# A nanobody on the loops and strands of GlmU

The nanobody in this study covers a mixed surface on the bifunctional protein GlmU from Ahrensiaceae. Loops rich in charged residues make up much of it, alongside exposed aromatic rings and a nonpolar patch formed by strands and helices. All structures and outcomes here are computed predictions, and none comes from an assay.

Target sequence: MIGAIVLAAGRSTRFGEENKLLAEWGGKPLVRHVVDAALASQLDRVVVVTGHEPELVEAALQEGIATIQNYEFREGMAGSIRAGSYRLQGHMHVMVLLGDMPLVTSQHIDRMIAAFDGERIVAATCDGEIGNPVLFPKTQFAPLKCLDGDRGARSLMSENSTITVEIGQAAARDFDTQDELIAHSTGPNTS

Starting nanobody: QVQLVESGGGLVQPGGSLRLSCAASGFTLSSADVGWYRQAPGKQRELVARFLTRIVTDYADSVKGRFTISGDNAKNTVYLQMNSLKPEDTAVYYCNADRSGSLLDPEEYDYWGQGTQVTVSS

Predicted structure:
């Protein structure tokens, strides 16, 4: 079984701005894109980890989706991973997805699942550079829950053999793109 | 080391245009959420426009259709094109670069520029 943890803890709002996960893009809240992709994929279970404004984030999702709030979301990613793993309630392989990466599709997720051998980490790539999402075999789940703020999951990938699946810009948070992304962001404006 | 530097402010007549620039050094803007904020005398700082993950643009209602946020990754710079300027747009404009930690890159930051004055008066 492969479960998903969607990280949607967000950042605090300031100066009247809306939580970025709730900003509308492509006709729905930003977070909804990756959650919809996960639910449409071959993933066996999906959990969304909330933090900032949990009621608003939950309202943006399908009714009945499994959620859990990380009350300490400001202190790093590891707490959200631990909360999500508790909510999954199983000894399973885990795909970690970021709630603010709306270009990830169910086809991208399914290609990563198809590449998975049950033993090695599977990482998405953009032009060969490792990005998100990342699928961890259950043997790596305990180390994953113990990551601290000074070390990301990259240390696990450098210490272990890793399968890569190229999904293009969907894997990147550090875009080396010109004005093309701006054209994407001029989609339907519902404000 | 780490800096955000705004430029392009100035005095302009109502209906005029300005383009603000926010140049980063010591870190990469393309990995951050970037926002333009403004503060008029006697008022609280408010969001003007933001770039979320280089994909989503969001604008304050008061500037929609008049202001455009854009970026140039090669120059590590974000812009705010301001058209049809009104006296109500008079403020100090600040650039913000904000990044929360991620699974792969746990480093986080919240950087602010010093601001650039925009004055719209006849």
């Amino acid at each position: 079984m492969i479960g998903a943890i969607v990280l949607a803890a967000g950042r605090s709002t300031r100066f009247g701005e809306e939580n970025k996960l709730l900003a509308e893009w492509g006709g729905k809240p930003l977070v909804r894109h990756v959650v919809d992709a996960a639910l449409a994929s071959q993933l066996d279970r999906v959990v969304v980890v909330t933090g900032h404004e949990p009621e608003l984030v939950e309202a943006a999702l399908q009714e009945g989706i499994a959620t859990i709030q990380n009350y300490e979301f400001r202190e790093g990613m590891a707490g959200s991973i631990r909360a999500g793993s508790y909510r999954l309630q199983g000894h399973m392989h885990v795909m970690v997805l970021l709630g603010d990466m709306p270009l990830v599709t169910s086809q991208h997720i399914d290609r990563m699942i198809a590449a998975f051998d049950g033993e090695r980490i599977v990482a998405a790539t953009c032009d060969g550079e490792i990005g998100n999402p990342v699928l961890f075999p259950k043997t790596q789940f305990a180390p994953l829950k113990c990551l601290d703020g000074d070390r990301g999951a990259r240390s696990l990938m450098s210490e272990n053999s890793t399968i890569t699946v190229e999904i293009g810009q969907a894997a990147a948070r550090d875009f080396d793109t010109q004005d093309e992304l701006i054209a994407h962001s001029t989609g339907p404006n519902t404000s | 080391q780490v800096q955000l530097v705004e430029s392009g402010g100035g005095l302009v007549q109502p209906g005029g245009s300005l383009r603000l620039s926010c140049a980063a050094s010591g870190f990469t803007l393309s990995s951050a959420d970037v926002g333009w904020y403004r503060q008029a005398p006697g008022k609280q700082r408010e969001l003007v426009a933001r770039f979320l993950t280089r994909i989503v643009t969001d604008y304050a209602d008061s500037v929609k259709g008049r202001f455009t946020i854009s970026g140039d990754n090669a120059k590590n710079t974000v812009y705010l094109q301001m058209n049809s300027l009104k006296p109500e747009d008079t403020a100090v404009y600040y650039c913000n670069a904000d990044r929360s930690g991620s699974l792969l890159d746990p480093e986080e930051y919240d950087y602010w520029g010093q601001g650039t004055q925009v004055t719209v008066s006849s």

Numbering runs sequentially along each chain, without an antibody scheme. Every replacement is made in the nanobody, and each candidate is built on and compared with the parent, the best design so far.

## CDR3 and the target's arginines

The first candidate changes Ser102 to Gly, removing a small side chain that lies against the target's Arg173. It scores far below the parent. No reliable pose emerges, so the cause is uncertain, but serine may help shape the loop in a way that flexible glycine cannot.

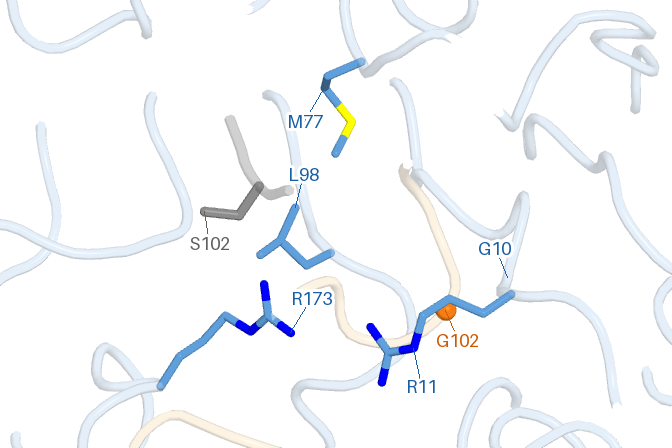
Ser102 to Gly, overlaid on the parent's pose near the target's Arg11, Met77, Leu98 and Arg173, with the old side chain gray, the new one orange and target residues blue. These views use one predicted model apiece and draw its polar contacts as dashes; the text goes by what most predictions agree on, which may be fewer bonds.

Asp105 forms a salt bridge with the target's Arg154. With Asp105 to Leu, the nanobody is a much poorer predicted binder. Its placement is again uncertain, though a greasy side chain plausibly suits these charged surroundings badly.

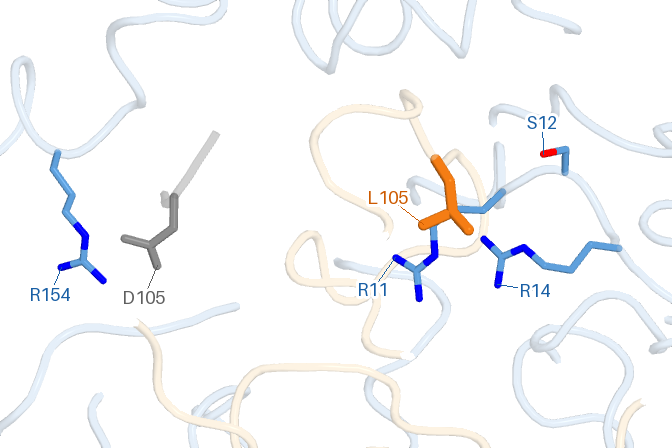
Asp105 to Leu, overlaid on the parent's pose near the target's Arg11, Arg14 and Arg154.

The replacement Asp110 to Ala removes an acid paired with the target's Arg14. This candidate falls far below the parent and has no dependable pose. Alanine offers arginine neither charge nor a side-chain hydrogen bond, so the lost pairing is a likely cause.

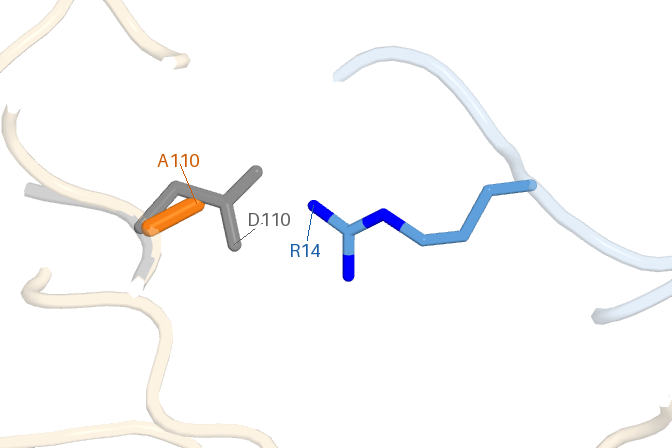
Asp110 to Ala, overlaid on the parent's pose beside the target's Arg14.

Asp105 to Gly revisits the partner of the target's Arg154, this time deleting the side chain. The result is a poorer predicted binder, with no settled pose. Leucine's bulk therefore seems an incomplete explanation for the earlier drop: aspartate itself probably contributes, through its charge or its influence on the loop.

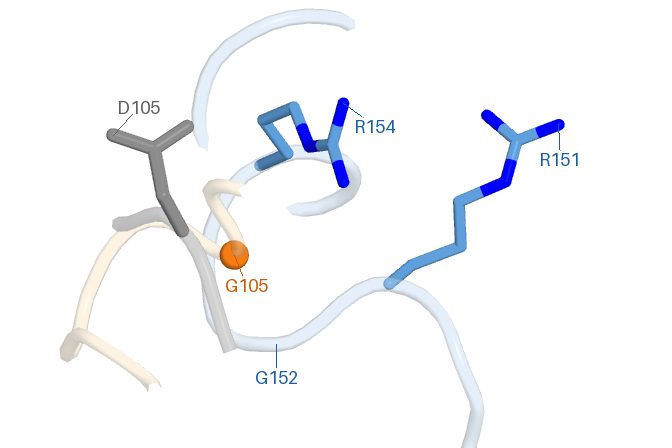
Asp105 to Gly, with the target's Arg151, Gly152 and Arg154.

## The nonpolar patch and its charged rim

One candidate combines Asp98 to Glu with Leu103 to Ile. Asp98 pairs with the target's Arg11 and Arg14, while the nanobody's Leu103 rests on the target's Val96, Val134, Phe136 and Ala153, bonding backbone to backbone with that alanine. The combination scores above the parent and takes its place.

Glu98 preserves the salt bridges. Ile103 retains the backbone bond and the contacts with Val96 and Phe136, and now reaches the target's Ile81 and Leu144. Elsewhere, Arg50 loses its salt bridge to the target's Glu17, and Leu104 its backbone hydrogen bond to the target's Arg154. Isoleucine's branching may fit the patch better, but neither replacement can be credited alone.

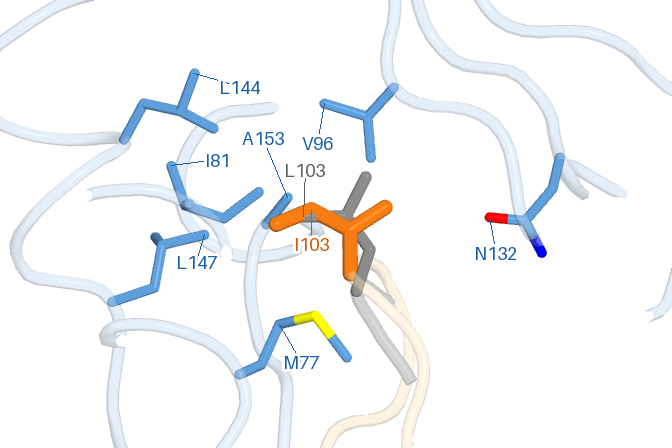
Leu103 to Ile among the target's Met77, Ile81, Val96, Leu144 and Ala153.

Arg99 sits near the target's like-charged Arg173 while pairing with its Asp174. After Arg99 to Phe, the candidate scores level with the parent, which stays. The ring only grazes the target's Arg11 and Arg173, while the nanobody's Phe51 and Arg54 gain contacts with the target's Phe175 and Gln169, respectively. Removing a repulsion and an attraction together may roughly cancel out.

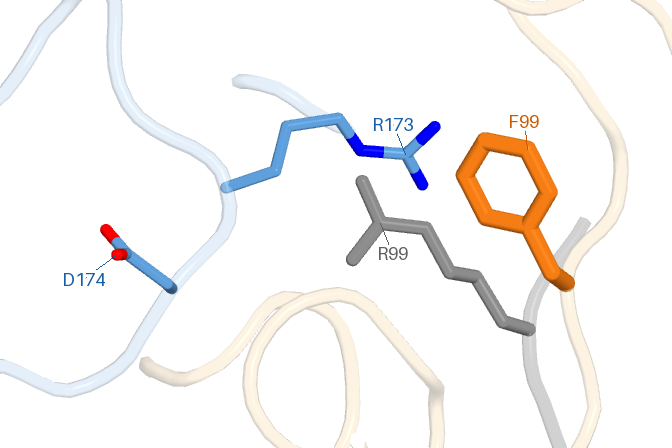
Arg99 to Phe beside the target's Arg173 and Asp174.

## CDR1 and neighbouring charges

Asp33 to Met comes together with Glu108 to Asp in CDR3. The original acids form salt bridges with the target's Lys20 and Arg11, respectively. This candidate is a poorer predicted binder. Met33 lies along the lysine without balancing its charge, and the shorter Asp108 scarcely reaches the arginine. Contacts appear at the target's Phe175 and Asp176, while CDR2 loses others at Glu18, Trp25 and Asp100. The broken charge pairs probably matter, although their separate costs are unknown.

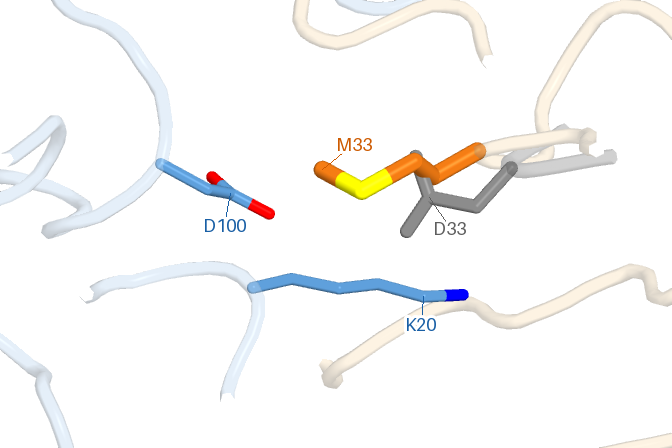
Asp33 to Met, with the target's Lys20 and Asp100.

Ser31 only brushes the target's Arg173 and Asp174. Changing Ser31 to Tyr leaves predicted binding essentially unchanged, and the parent is retained. The tyrosine lies against Asp174 and hydrogen-bonds to its backbone. Such a bond may merely replace one to water, bringing little net benefit.

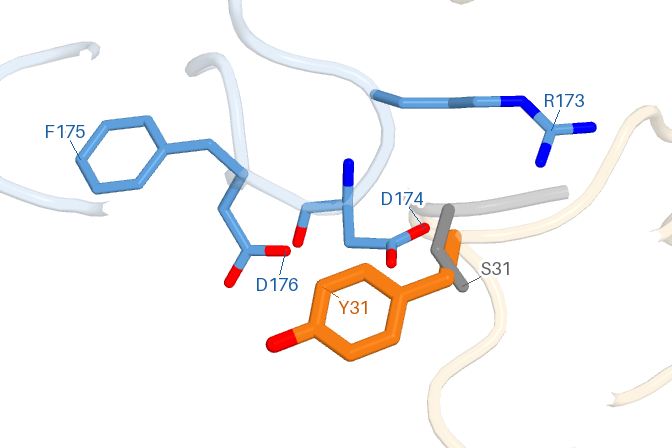
Ser31 to Tyr near the target's Arg173, Asp174, Phe175 and Asp176.

## The far side of CDR3

Leu104 to Phe enlarges a side chain nestled among the target's Ile130, Gly131, Asn132, Val134, Arg154 and Met157. The candidate scores below the parent. Phe104 regains the backbone hydrogen bond to Arg154 but leaves Asn132 and Val134, and the nanobody's Pro106 loses touch with the target's Arg151. A rigid, flat ring seems to suit this site less well than leucine.

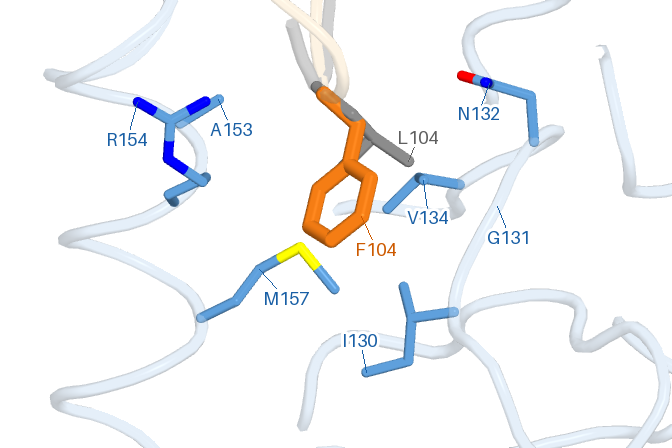
Leu104 to Phe among the target's Ile130, Gly131, Asn132, Val134, Arg154 and Met157.

Glu107 has no lasting contact with the target. Reversing its charge, Glu107 to Arg, gives a better predicted binder, which becomes the parent. Arg107 lightly touches the target's Gly149 and Asp150, so a positive charge near that aspartate may be helpful. Meanwhile, the nanobody's Arg54 leaves the target's Phe175, and Asp105 loses its bridge to the target's Arg154. That particular bridge is evidently dispensable here, which suggests that Asp105 has some wider role.

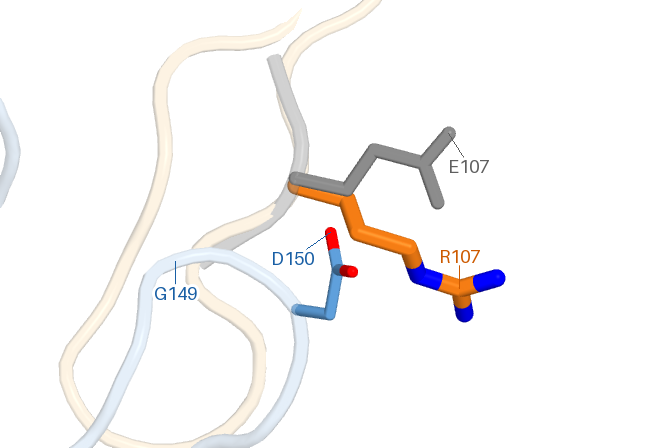
Glu107 to Arg beside the target's Gly149 and Asp150.

## CDR2 and the Glu18–Trp25 surface

The next replacement is Asp58 to Gln, at another acid without a consistent target partner. It scores above the parent and is carried forward. Gln58 hydrogen-bonds to the target's Glu18. A longer, neutral amide can donate a bond to a carboxylate that aspartate would repel, which likely explains the gain.

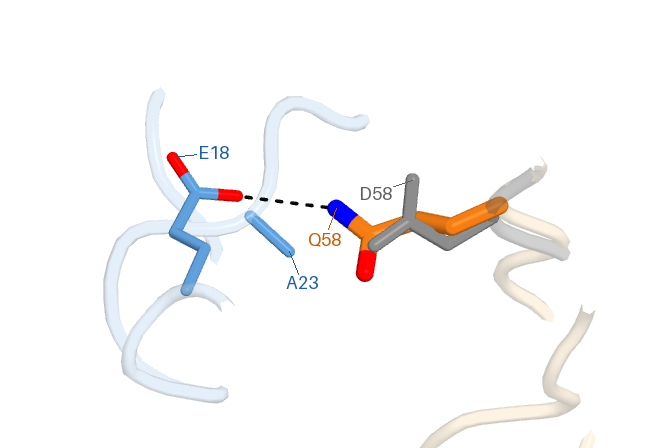
Asp58 to Gln, with the target's Glu18 and Ala23.

Val56 sits against the target's Trp25 and Leu30. Lengthening it, Val56 to Met, yields a poorer predicted binder. Methionine keeps the tryptophan contact but exchanges Leu30 for the target's Ala23. Compact valine probably fills this spot more snugly than a flexible chain.

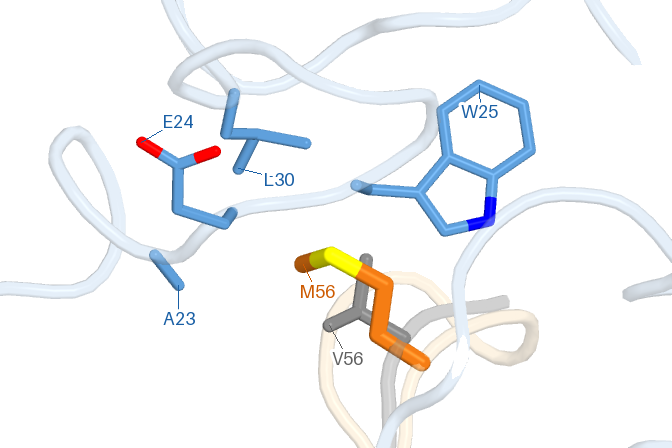
Val56 to Met near the target's Ala23, Glu24, Trp25 and Leu30.

## The CDR3 backbone and its flanks

Gly101 to Pro is paired with Leu104 to Phe. The glycine's backbone hydrogen-bonds to the target's Arg173, and the leucine contacts the target's Ile130, Gly131, Asn132, Val134 and Met157. Together the replacements score below the parent. The pose shifts, and Pro101 gives up the hydrogen bond. Phe104 keeps leucine's partners and bonds to the target's Arg154, but the nanobody's Thr53 and Ser102 leave the target's Asp100 and Leu98. Proline may constrain the loop awkwardly, yet Phe104 was already unfavorable alone, so proline's share is unclear.

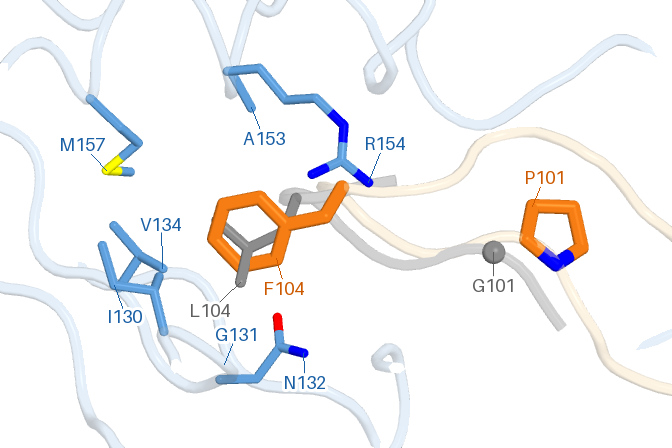
Leu104 to Phe and Gly101 to Pro, with the target's Ile130, Asn132, Val134, Arg154 and Met157.

In the current parent, Ser102 touches the target's Leu98 and hydrogen-bonds to its Asp174. Ser102 to Met produces a far poorer predicted binder. Methionine contacts Leu98 and Arg173 but loses the hydrogen bond. The nanobody's Ser100 also loses its backbone bond to Arg173, and Asp110 its bridge to the target's Arg11. Since glycine fares badly too, the position appears to need a side chain both small and polar.

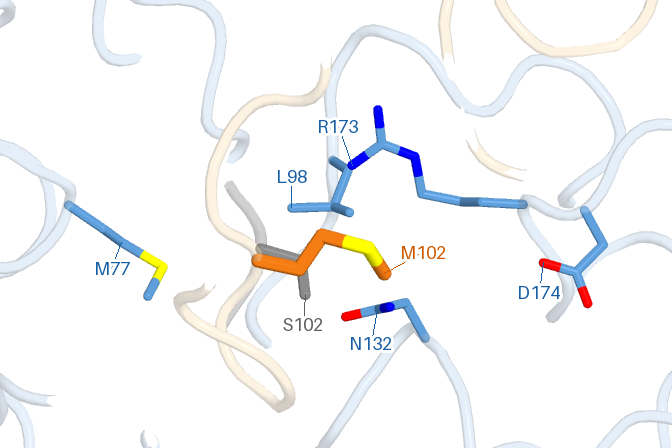
Ser102 to Met among the target's Met77, Leu98, Asn132, Arg173 and Asp174.

Tyr109 to Ala removes a ring that just skims the target's Asp176. The candidate scores on a par with the parent and is not kept. Ala109 has no steady partner. Nearby, Glu98 packs against the target's Arg11 as Asp110 loses its bridge to that residue. The ring probably adds little to the interface.

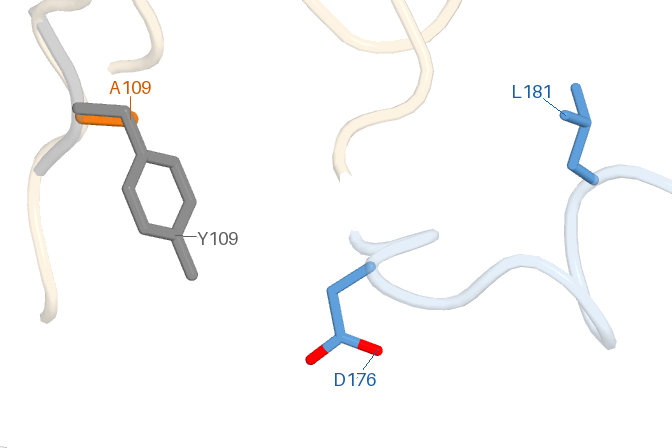
Tyr109 to Ala, with the target's Asp176 and Leu181.

## What the surface asks of a binder

The best design carries Asp58 to Gln, Asp98 to Glu, Leu103 to Ile and Glu107 to Arg. It is a far better predicted binder than the starting nanobody, and its interface is modelled with confidence.

Final nanobody: QVQLVESGGGLVQPGGSLRLSCAASGFTLSSADVGWYRQAPGKQRELVARFLTRIVTQYADSVKGRFTISGDNAKNTVYLQMNSLKPEDTAVYYCNAERSGSILDPREYDYWGQGTQVTVSS

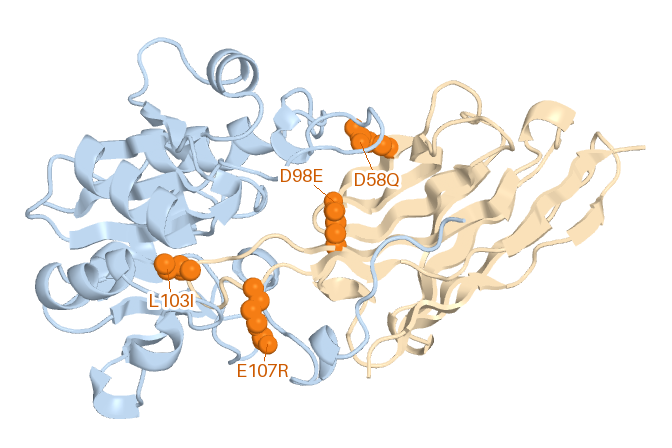
The final complex, with the target pale blue, the nanobody pale orange and the side chains that differ from the start as orange spheres.

The predictions favor an aliphatic anchor in CDR3, with Ile103 and Leu104 on the nonpolar patch around the target's Val96, Val134 and Phe136. Beside it they favor small, polar Ser102 and retention of Asp105. Acids at nanobody positions 98, 108 and 110 meet the target's Arg11 or Arg14, and Asp33 meets its Lys20. Near the target's Glu18 and Asp150, the preference turns to Gln58 and Arg107 in place of acids. Compact Val56 suits the target's Trp25, while framework residues Tyr37, Arg45 and Trp112 cover its Phe15.

The predictions argue against stripping the charge from acids that face basic target residues, enlarging positions 56, 102 or 104, and putting glycine at 102 or 105. The replacements tried at 31, 99 and 109 make little computed difference, even where they add a contact.